Side-chain changes in a minibinder against an archaeal carboxypeptidase regulatory-like domain

Target sequence: MIIIPILEGRVTDENRVPIPMCPVEVGGRVIMTDNEGKFSIELPKGKYSLKIKHPAYWEVSRKIDLNSDFYTHIILRKIE

Starting binder sequence: PTLQEVLMLMMKISDYLEVLRRSPKYRDEVRVLTRLWYKLAGIARRLAEAEAGKAKRPISKKQKEEDERVAEKVISVLEEYASMVEEVENQ

Computed backbone of the complex, before any changes:
Amino acid sequence: MIIIPILEGRVTDENRVPIPMCPVEVGGRVIMTDNEGKFSIELPKGKYSLKIKHPAYWEVSRKIDLNSDFYTHIILRKIE
Amino acid sequence: PTLQEVLMLMMKISDYLEVLRRSPKYRDEVRVLTRLWYKLAGIARRLAEAEAGKAKRPISKKQKEEDERVAEKVISVLEEYASMVEEVENQ
């Protein structure tokens, strides 16, 4: 039986308001957050750089060592 | 365009925006790119809903053609702005 880990997360602003339709780049793929700011992707075990680049917010880059199912909450800071 | 293509274009626009917003000289170009990013986001949402089976109806041929024109415009703008990005990065 082969188990492929799931990388899940949520993207919000500093007030924990969800940020929908936000591209998330990881593992050479780009996915998009849903209306609740959530994303989910199956990736082989490994080390990844997760990047979020939204025009209204400062860029976030986060390293993830994906060994099993993993959850992360990412807070974006608004460009003022 | 495909969903993946649209999302990749949005990421490229964001790369350009990070650089160009450092310079007030390129304020108008930042506004253009930001507008295009949101146009692409709307296209991406429509494509994602269609792939998930949540669309109320199929995407029309007319809508597909319009979406292609937007994507082509984005590519053209990115090509035009490439030298400006390089200029700002080299300062």
């Amino acid at each position: 039986m082969i188990i492929i880990p799931i990388l899940e997360g949520r993207v919000t602003d500093e007030n924990r308001v969800p940020i929908p339709m936000c591209p998330v780049e990881v593992g050479g793929r780009v996915i998009m957050t849903d209306n609740e700011g959530k994303f989910s992707i199956e990736l082989p075990k490994g080390k990844y750089s997760l990047k979020i680049k939204h025009p209204a917010y400062w860029e976030v880059s986060r390293k993830i060592d994906l060994n099993s199912d993993f959850y992360t909450h990412i807070i974006l800071r608004k460009i003022e | 365009p495909t969903l993946q293509e649209v999302l990749m274009l949005m990421m490229k626009i964001s790369d350009y925006l990070e650089v160009l917003r450092r310079s007030p000289k390129y304020r108008d170009e930042v506004r253009v790119l930001t507008r295009l990013w949101y146009k692409l986001a709307g296209i991406a949402r429509r494509l994602a809903e269609a792939e998930a089976g949540k669309a109320k109806r199929p995407i029309s041929k007319k809508q597909k053609e319009e979406d292609e024109r937007v994507a082509e415009k984005v590519i053209s703008v990115l090509e035009e702005y490439a030298s400006m990005v390089e200029e700002v990065e080299n300062q």

The target was an archaeal protein containing a carboxypeptidase regulatory-like domain. The site combined largely nonpolar strand residues (Met21, Pro23, Val30, Ile31 and Met32) with a loop bearing Lys53, His54 and Pro55. The 91-residue binder met it with helices 1 and 2. All structures and binding outcomes described here were computed, not measured. Each design was made from, and compared with, the best one so far, termed the reference.

The first mutation, Leu7→Phe in helix 1, impaired predicted binding. Phenylalanine kept the leucine's contacts with target Val30, Ile31 and Met32, but binder Met8 and Met11 lost packing, which suggested that the ring displaced its neighbours. A new hydrogen bond from binder Arg45 to target Asn35 did not compensate.

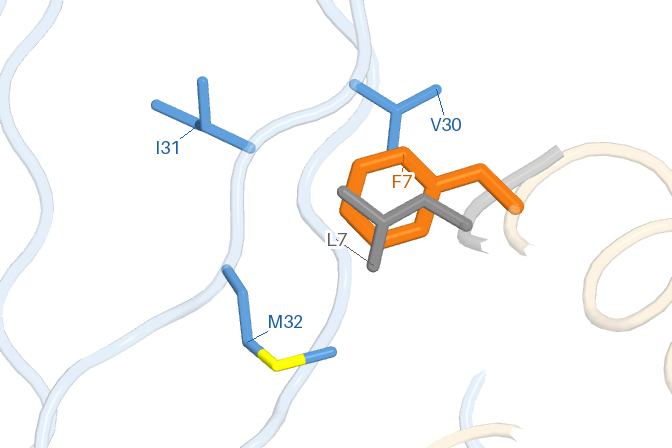
Leu7→Phe beside target Val30, Ile31 and Met32, with the old side chain gray, the new one orange and target residues blue. In every panel, a dashed line is a polar contact in that particular model; the text goes by what most predictions agree on, which may be fewer bonds.

According to the model, Arg21→Trp in helix 1 likely diminished binding. The arginine had donated a hydrogen bond to the backbone of target Pro55, whereas tryptophan packed against target Trp58, apparently an inadequate substitute.

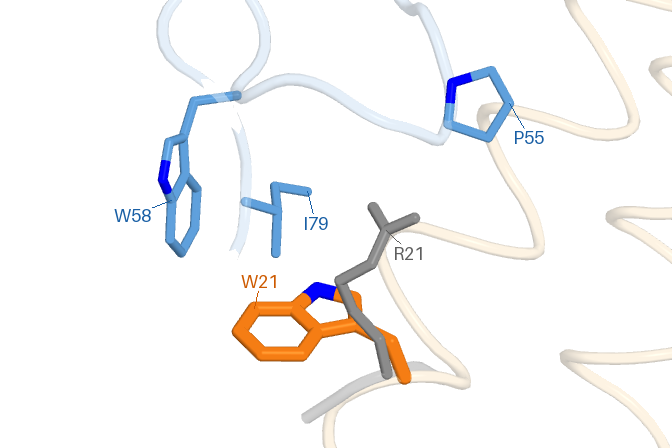
Arg21→Trp with target Pro55, Trp58 and Ile79.

The helix 2 variant carrying Trp37→Ser and Arg45→Ile was predicted to bind far worse, and could not be placed reliably on the target. Trp37 had covered target Pro23, His54 and Pro55, and Arg45 had rested on Met21. Removing the large ring was a plausible cause, although the mutations were not separated.

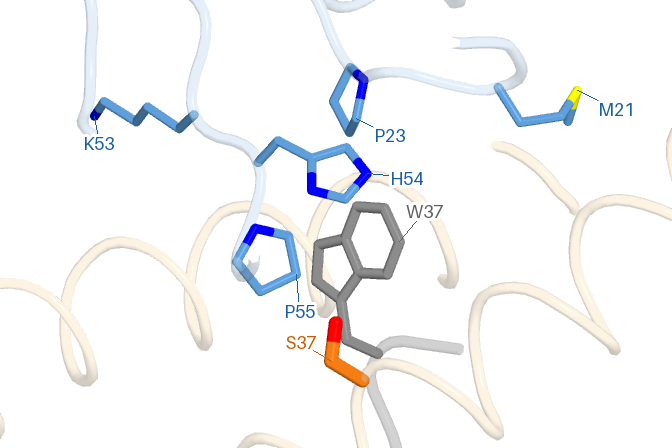
Trp37→Ser with target Met21, Pro23, Lys53, His54 and Pro55.

With Leu7→Arg and Ser14→Ala in helix 1, predicted binding deteriorated sharply, again leaving no dependable model of the complex. The pair brought a charge to the position facing target Val30, Ile31 and Met32, and removed the hydroxyl that had bonded to the backbone of target Lys53. Burying a charge is generally costly, but either mutation could have contributed.

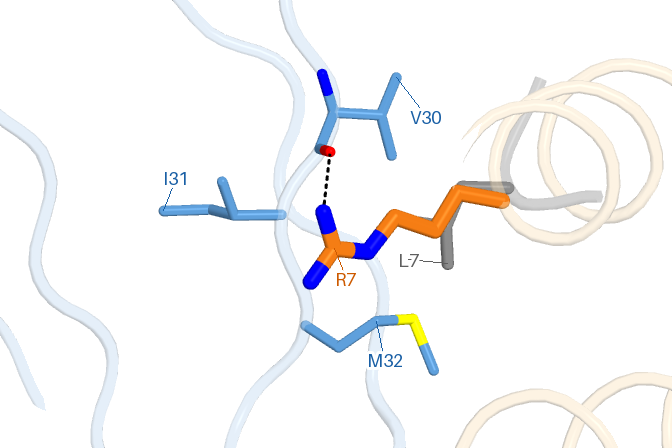
Leu7→Arg with target Val30, Ile31 and Met32.

Introduced into helix 2, Gly42→Ser produced no net change in predicted binding. Neither residue touched the target consistently, and a hydrogen bond gained between binder Arg45 and target Asn35 brought no evident benefit.

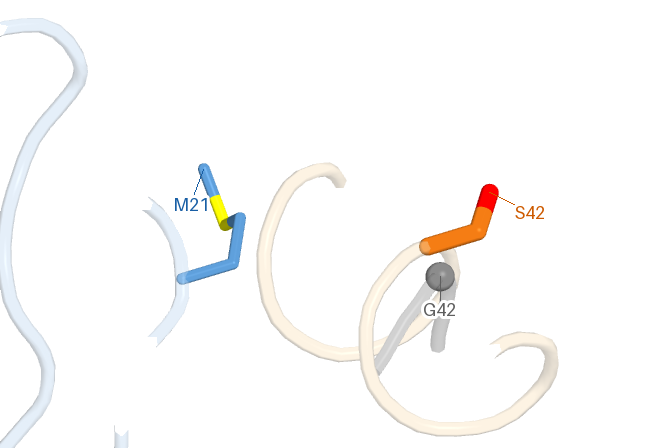
Gly42→Ser near target Met21.

Combining Ser14→Leu with Trp37→Phe also left predicted binding about where it was. Leu14 gave up the serine's hydrogen bond but packed against target Pro23, Lys53, His54 and Pro55. Phe37 kept both prolines and lost His54, while binder Ala41 reached target Met21. The larger residue at 14 may have offset the smaller ring at 37.

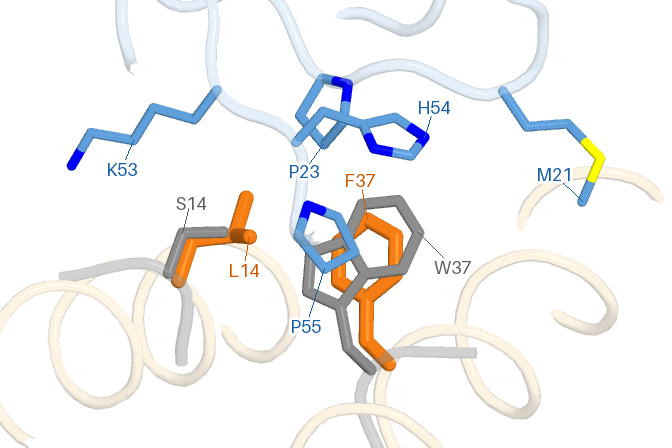
Trp37→Phe and Ser14→Leu with target Met21, Pro23, Lys53, His54 and Pro55.

The model indicated that Arg21→Leu greatly diminished binding. Leucine could not form the hydrogen bond to target Pro55 and only grazed Ile79. Together with the tryptophan result, this implied that the position needed the reach and polar tip of arginine.

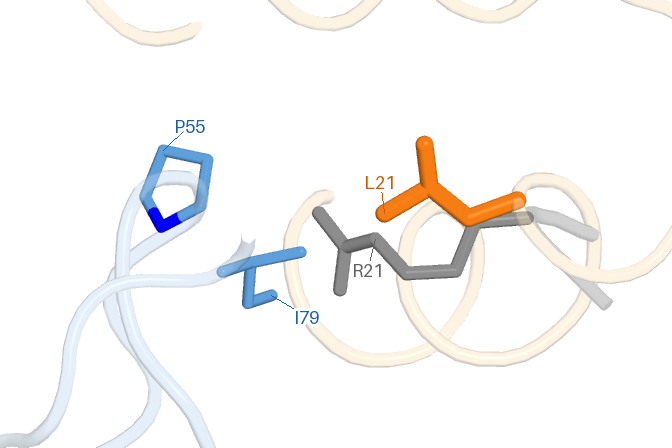
Arg21→Leu with target Pro55 and Ile79.

The variant with Ala44→Gly and Arg45→Lys in helix 2 was predicted to bind better, and became the reference. Gly44 retained only a trace of the alanine's contact with target Met32, and Lys45 still lay against Met21. Elsewhere, binder Leu7, Met10 and Ala41 gained packing on target Pro23, Met32 and Met21, respectively. The smaller pair may have let both helices settle closer, though neither mutation could be credited alone.

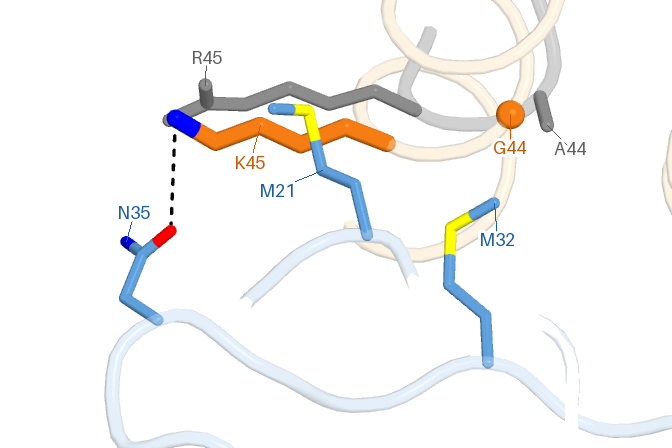
Arg45→Lys and Ala44→Gly with target Met21, Met32 and Asn35.

For Met11→Phe in helix 1 with Tyr38→Arg in helix 2, predicted binding deteriorated greatly. Phe11 added target Val24 and Lys51 to the methionine's partners, Pro23, Glu25, Val30 and Lys53. However, Arg38 lost the tyrosine's packing on target His54, and the recently gained contacts of binder Leu7 and Ala41 disappeared. Wider contact at one position was thus no guarantee of a better overall fit.

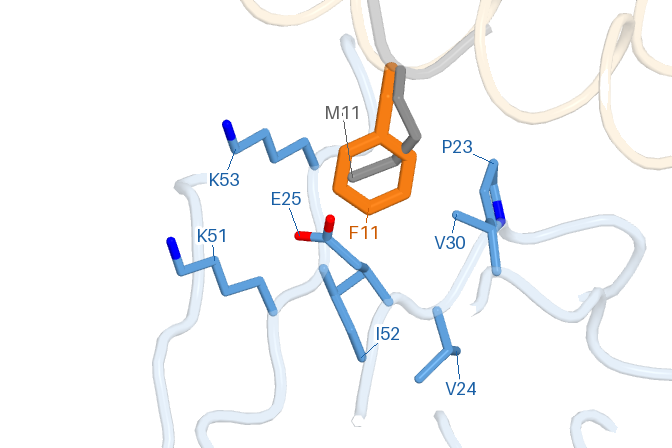
Met11→Phe with target Pro23, Val24, Glu25, Val30, Lys51, Ile52 and Lys53.

Introduced into the reference, Glu65→Ala produced no appreciable change in predicted binding. This helix 3 position made no lasting contact with the target, with or without its charge.

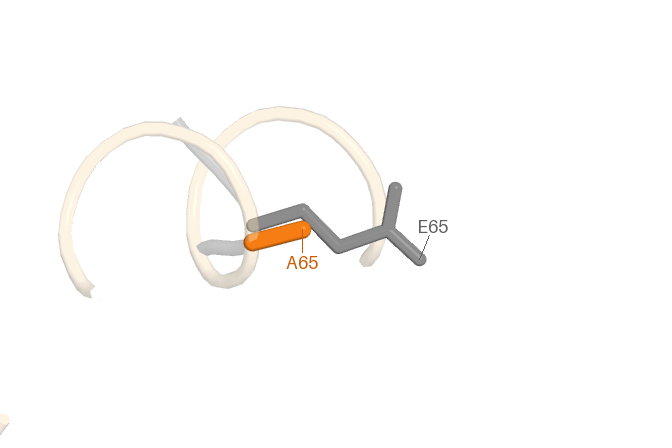
Glu65→Ala, with no target residue near enough to be drawn.

Ser83→Pro, also in helix 3, likewise did not move predicted binding. Neither residue engaged the target. Proline tends to disrupt helices, so the result should not be taken as evidence about the stability of the fold.

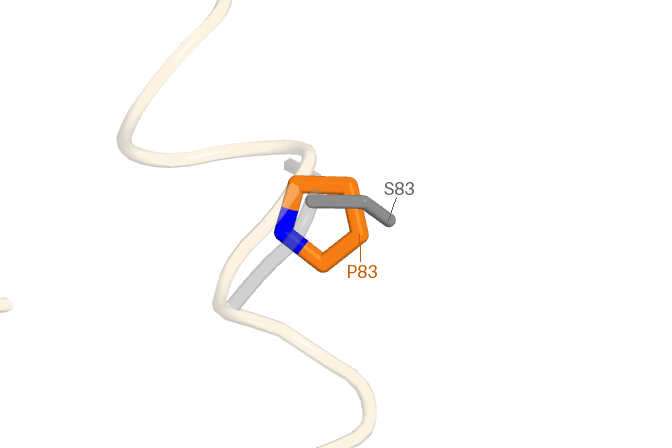
Ser83→Pro, with no target residue close enough to be shown.

In the model, Tyr38→Phe with Lys45→Asp likely diminished binding. Phe38 still packed on target His54 and Asp45 on Met21, but binder Ala41 lost its contact with Met21. A short, charged aspartate may have suited the methionine less than the long aliphatic stem of lysine, although the missing tyrosine hydroxyl could also have mattered.

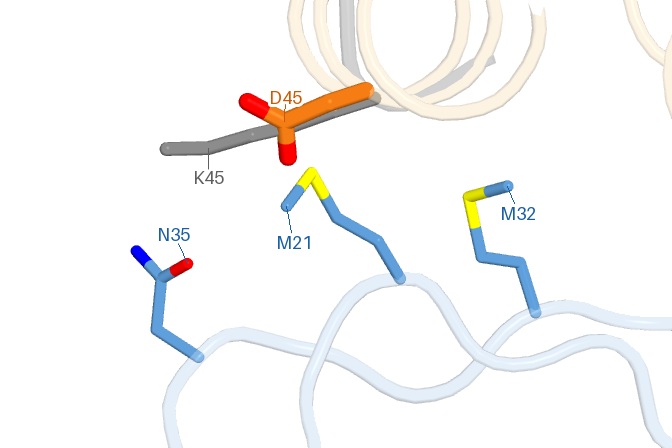
Lys45→Asp with target Met21, Met32 and Asn35.

The variant pairing Ser14→Leu with Trp37→His was predicted to bind worse. Leu14 again replaced a hydrogen bond with broad packing, and His37 touched target Pro23 and Pro55 but not His54. Binder Leu7 and Met10 lost target Pro23 and Met32, respectively. The more polar histidine may have covered the prolines less well than phenylalanine had, but the reference had also changed since that design.

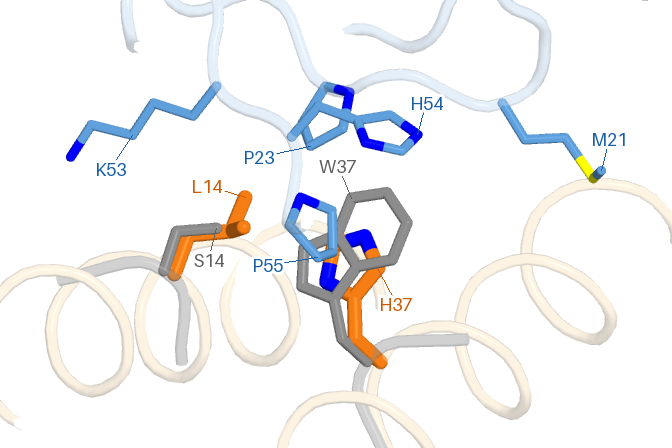
Ser14→Leu and Trp37→His with target Met21, Pro23, Lys53, His54 and Pro55.

With Met8→Gln in helix 1, predicted binding persisted essentially unchanged. The methionine had no consistent contact in this reference and glutamine merely brushed target Val30, as expected of a peripheral position.

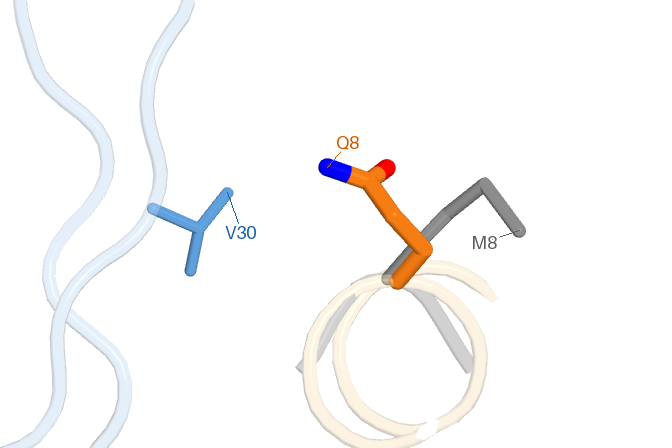
Met8→Gln near target Val30.

Together, Val32→Glu and Gly42→Leu in helix 2 produced a gain in predicted binding, and both were carried forward. Binder position 32 stayed clear of the target, whereas Leu42 turned a marginal contact with target Met21 into nonpolar packing that serine had not supplied. Leucine was therefore the likelier contributor, although it was not tested alone.

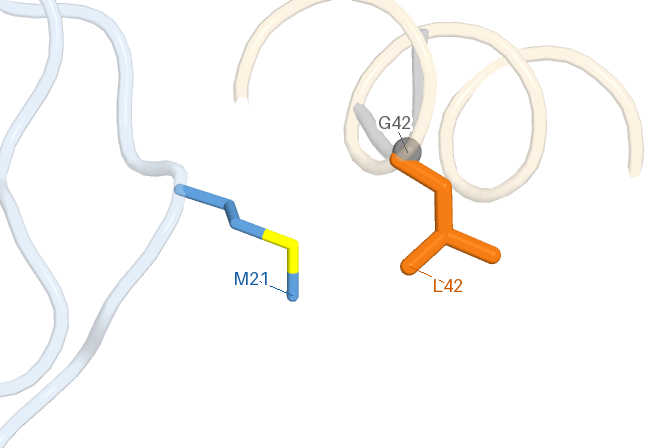
Gly42→Leu with target Met21.

Gly44→Tyr combined with Lys45→Pro severely impaired predicted binding. Tyr44 packed on target Met32 and binder Arg21 reached Ile79, but Pro45 lost target Met21. Binder Leu7 also lost target Pro23 and Ile31, and Met10 lost Pro23. The bulky ring may have pushed helix 1 aside, or the proline may have distorted helix 2.

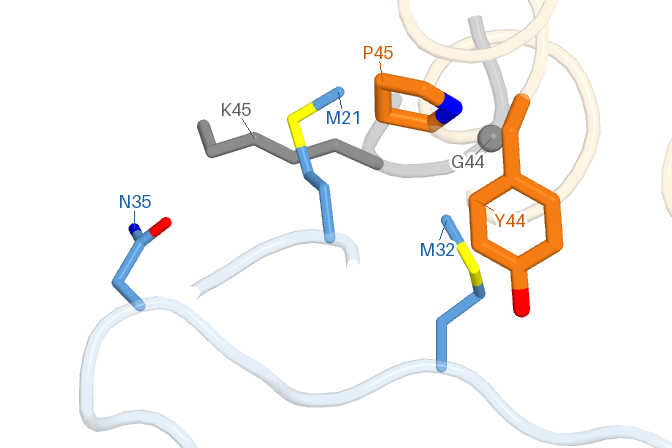
Lys45→Pro and Gly44→Tyr with target Met21, Met32 and Asn35.

By the model's account, Ser14→Gly likely enhanced binding, and it was retained. Glycine gave up the backbone hydrogen bond and scarcely touched target Lys53, and binder Leu7 lost Pro23. In exchange, binder Glu18 formed a salt bridge with Lys53 and packed against Glu59, while Arg21 packed on target Ile79. Removing the side chain seemingly allowed this part of helix 1 to reposition against the loop.

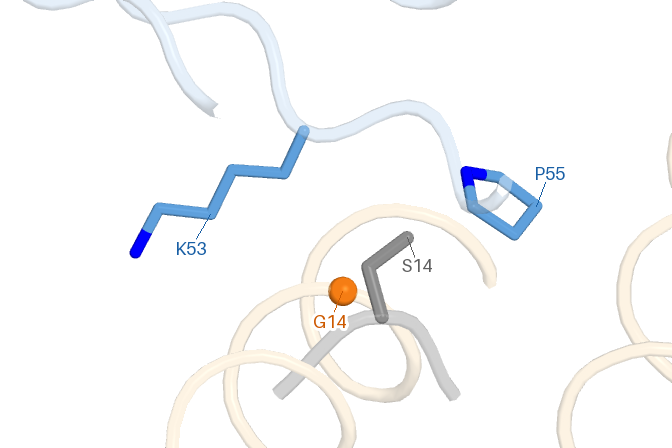
Ser14→Gly with target Lys53 and Pro55.

The best design therefore carried Ser14→Gly, Val32→Glu, Gly42→Leu, Ala44→Gly and Arg45→Lys. Its interface was modelled with confidence, and it was predicted to bind far better than the starting design.

Final binder sequence: PTLQEVLMLMMKIGDYLEVLRRSPKYRDEVRELTRLWYKLALIGKRLAEAEAGKAKRPISKKQKEEDERVAEKVISVLEEYASMVEEVENQ

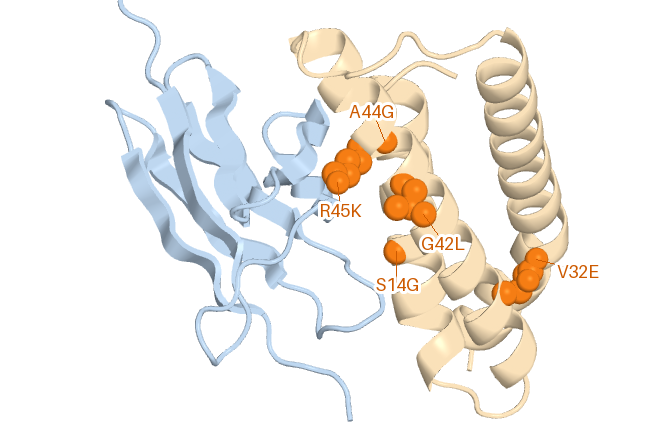
The final complex, with the target pale blue, the binder pale orange and side chains that differ from the start as orange spheres.

Overall, the predictions favored nonpolar side chains of moderate size over the target's strands: binder Leu7 on Val30, Ile31 and Met32, Met10 and Met11 around Pro23, and Ala41, Leu42 and the stem of Lys45 on Met21. They favored aromatic Trp37 and Tyr38 against target His54 and Pro55, supported by binder Leu17 and Thr34. The polar edge was best served by binder Asp15 and Glu18 pairing with target Lys53, and by Arg21, which in the final model formed a salt bridge with target Glu59. Glycine was preferred at binder position 14 and, alongside Lys45, at 44, while positions 8, 65 and 83 tolerated the changes tried.

The predictions argued against phenylalanine at binder position 7 and hydrophobic replacements for Arg21. On the weaker evidence of paired mutations, they also disfavored arginine at 7 or 38, bulky rings at 11 or 44, smaller polar residues at 37, and isoleucine, aspartate or proline at 45.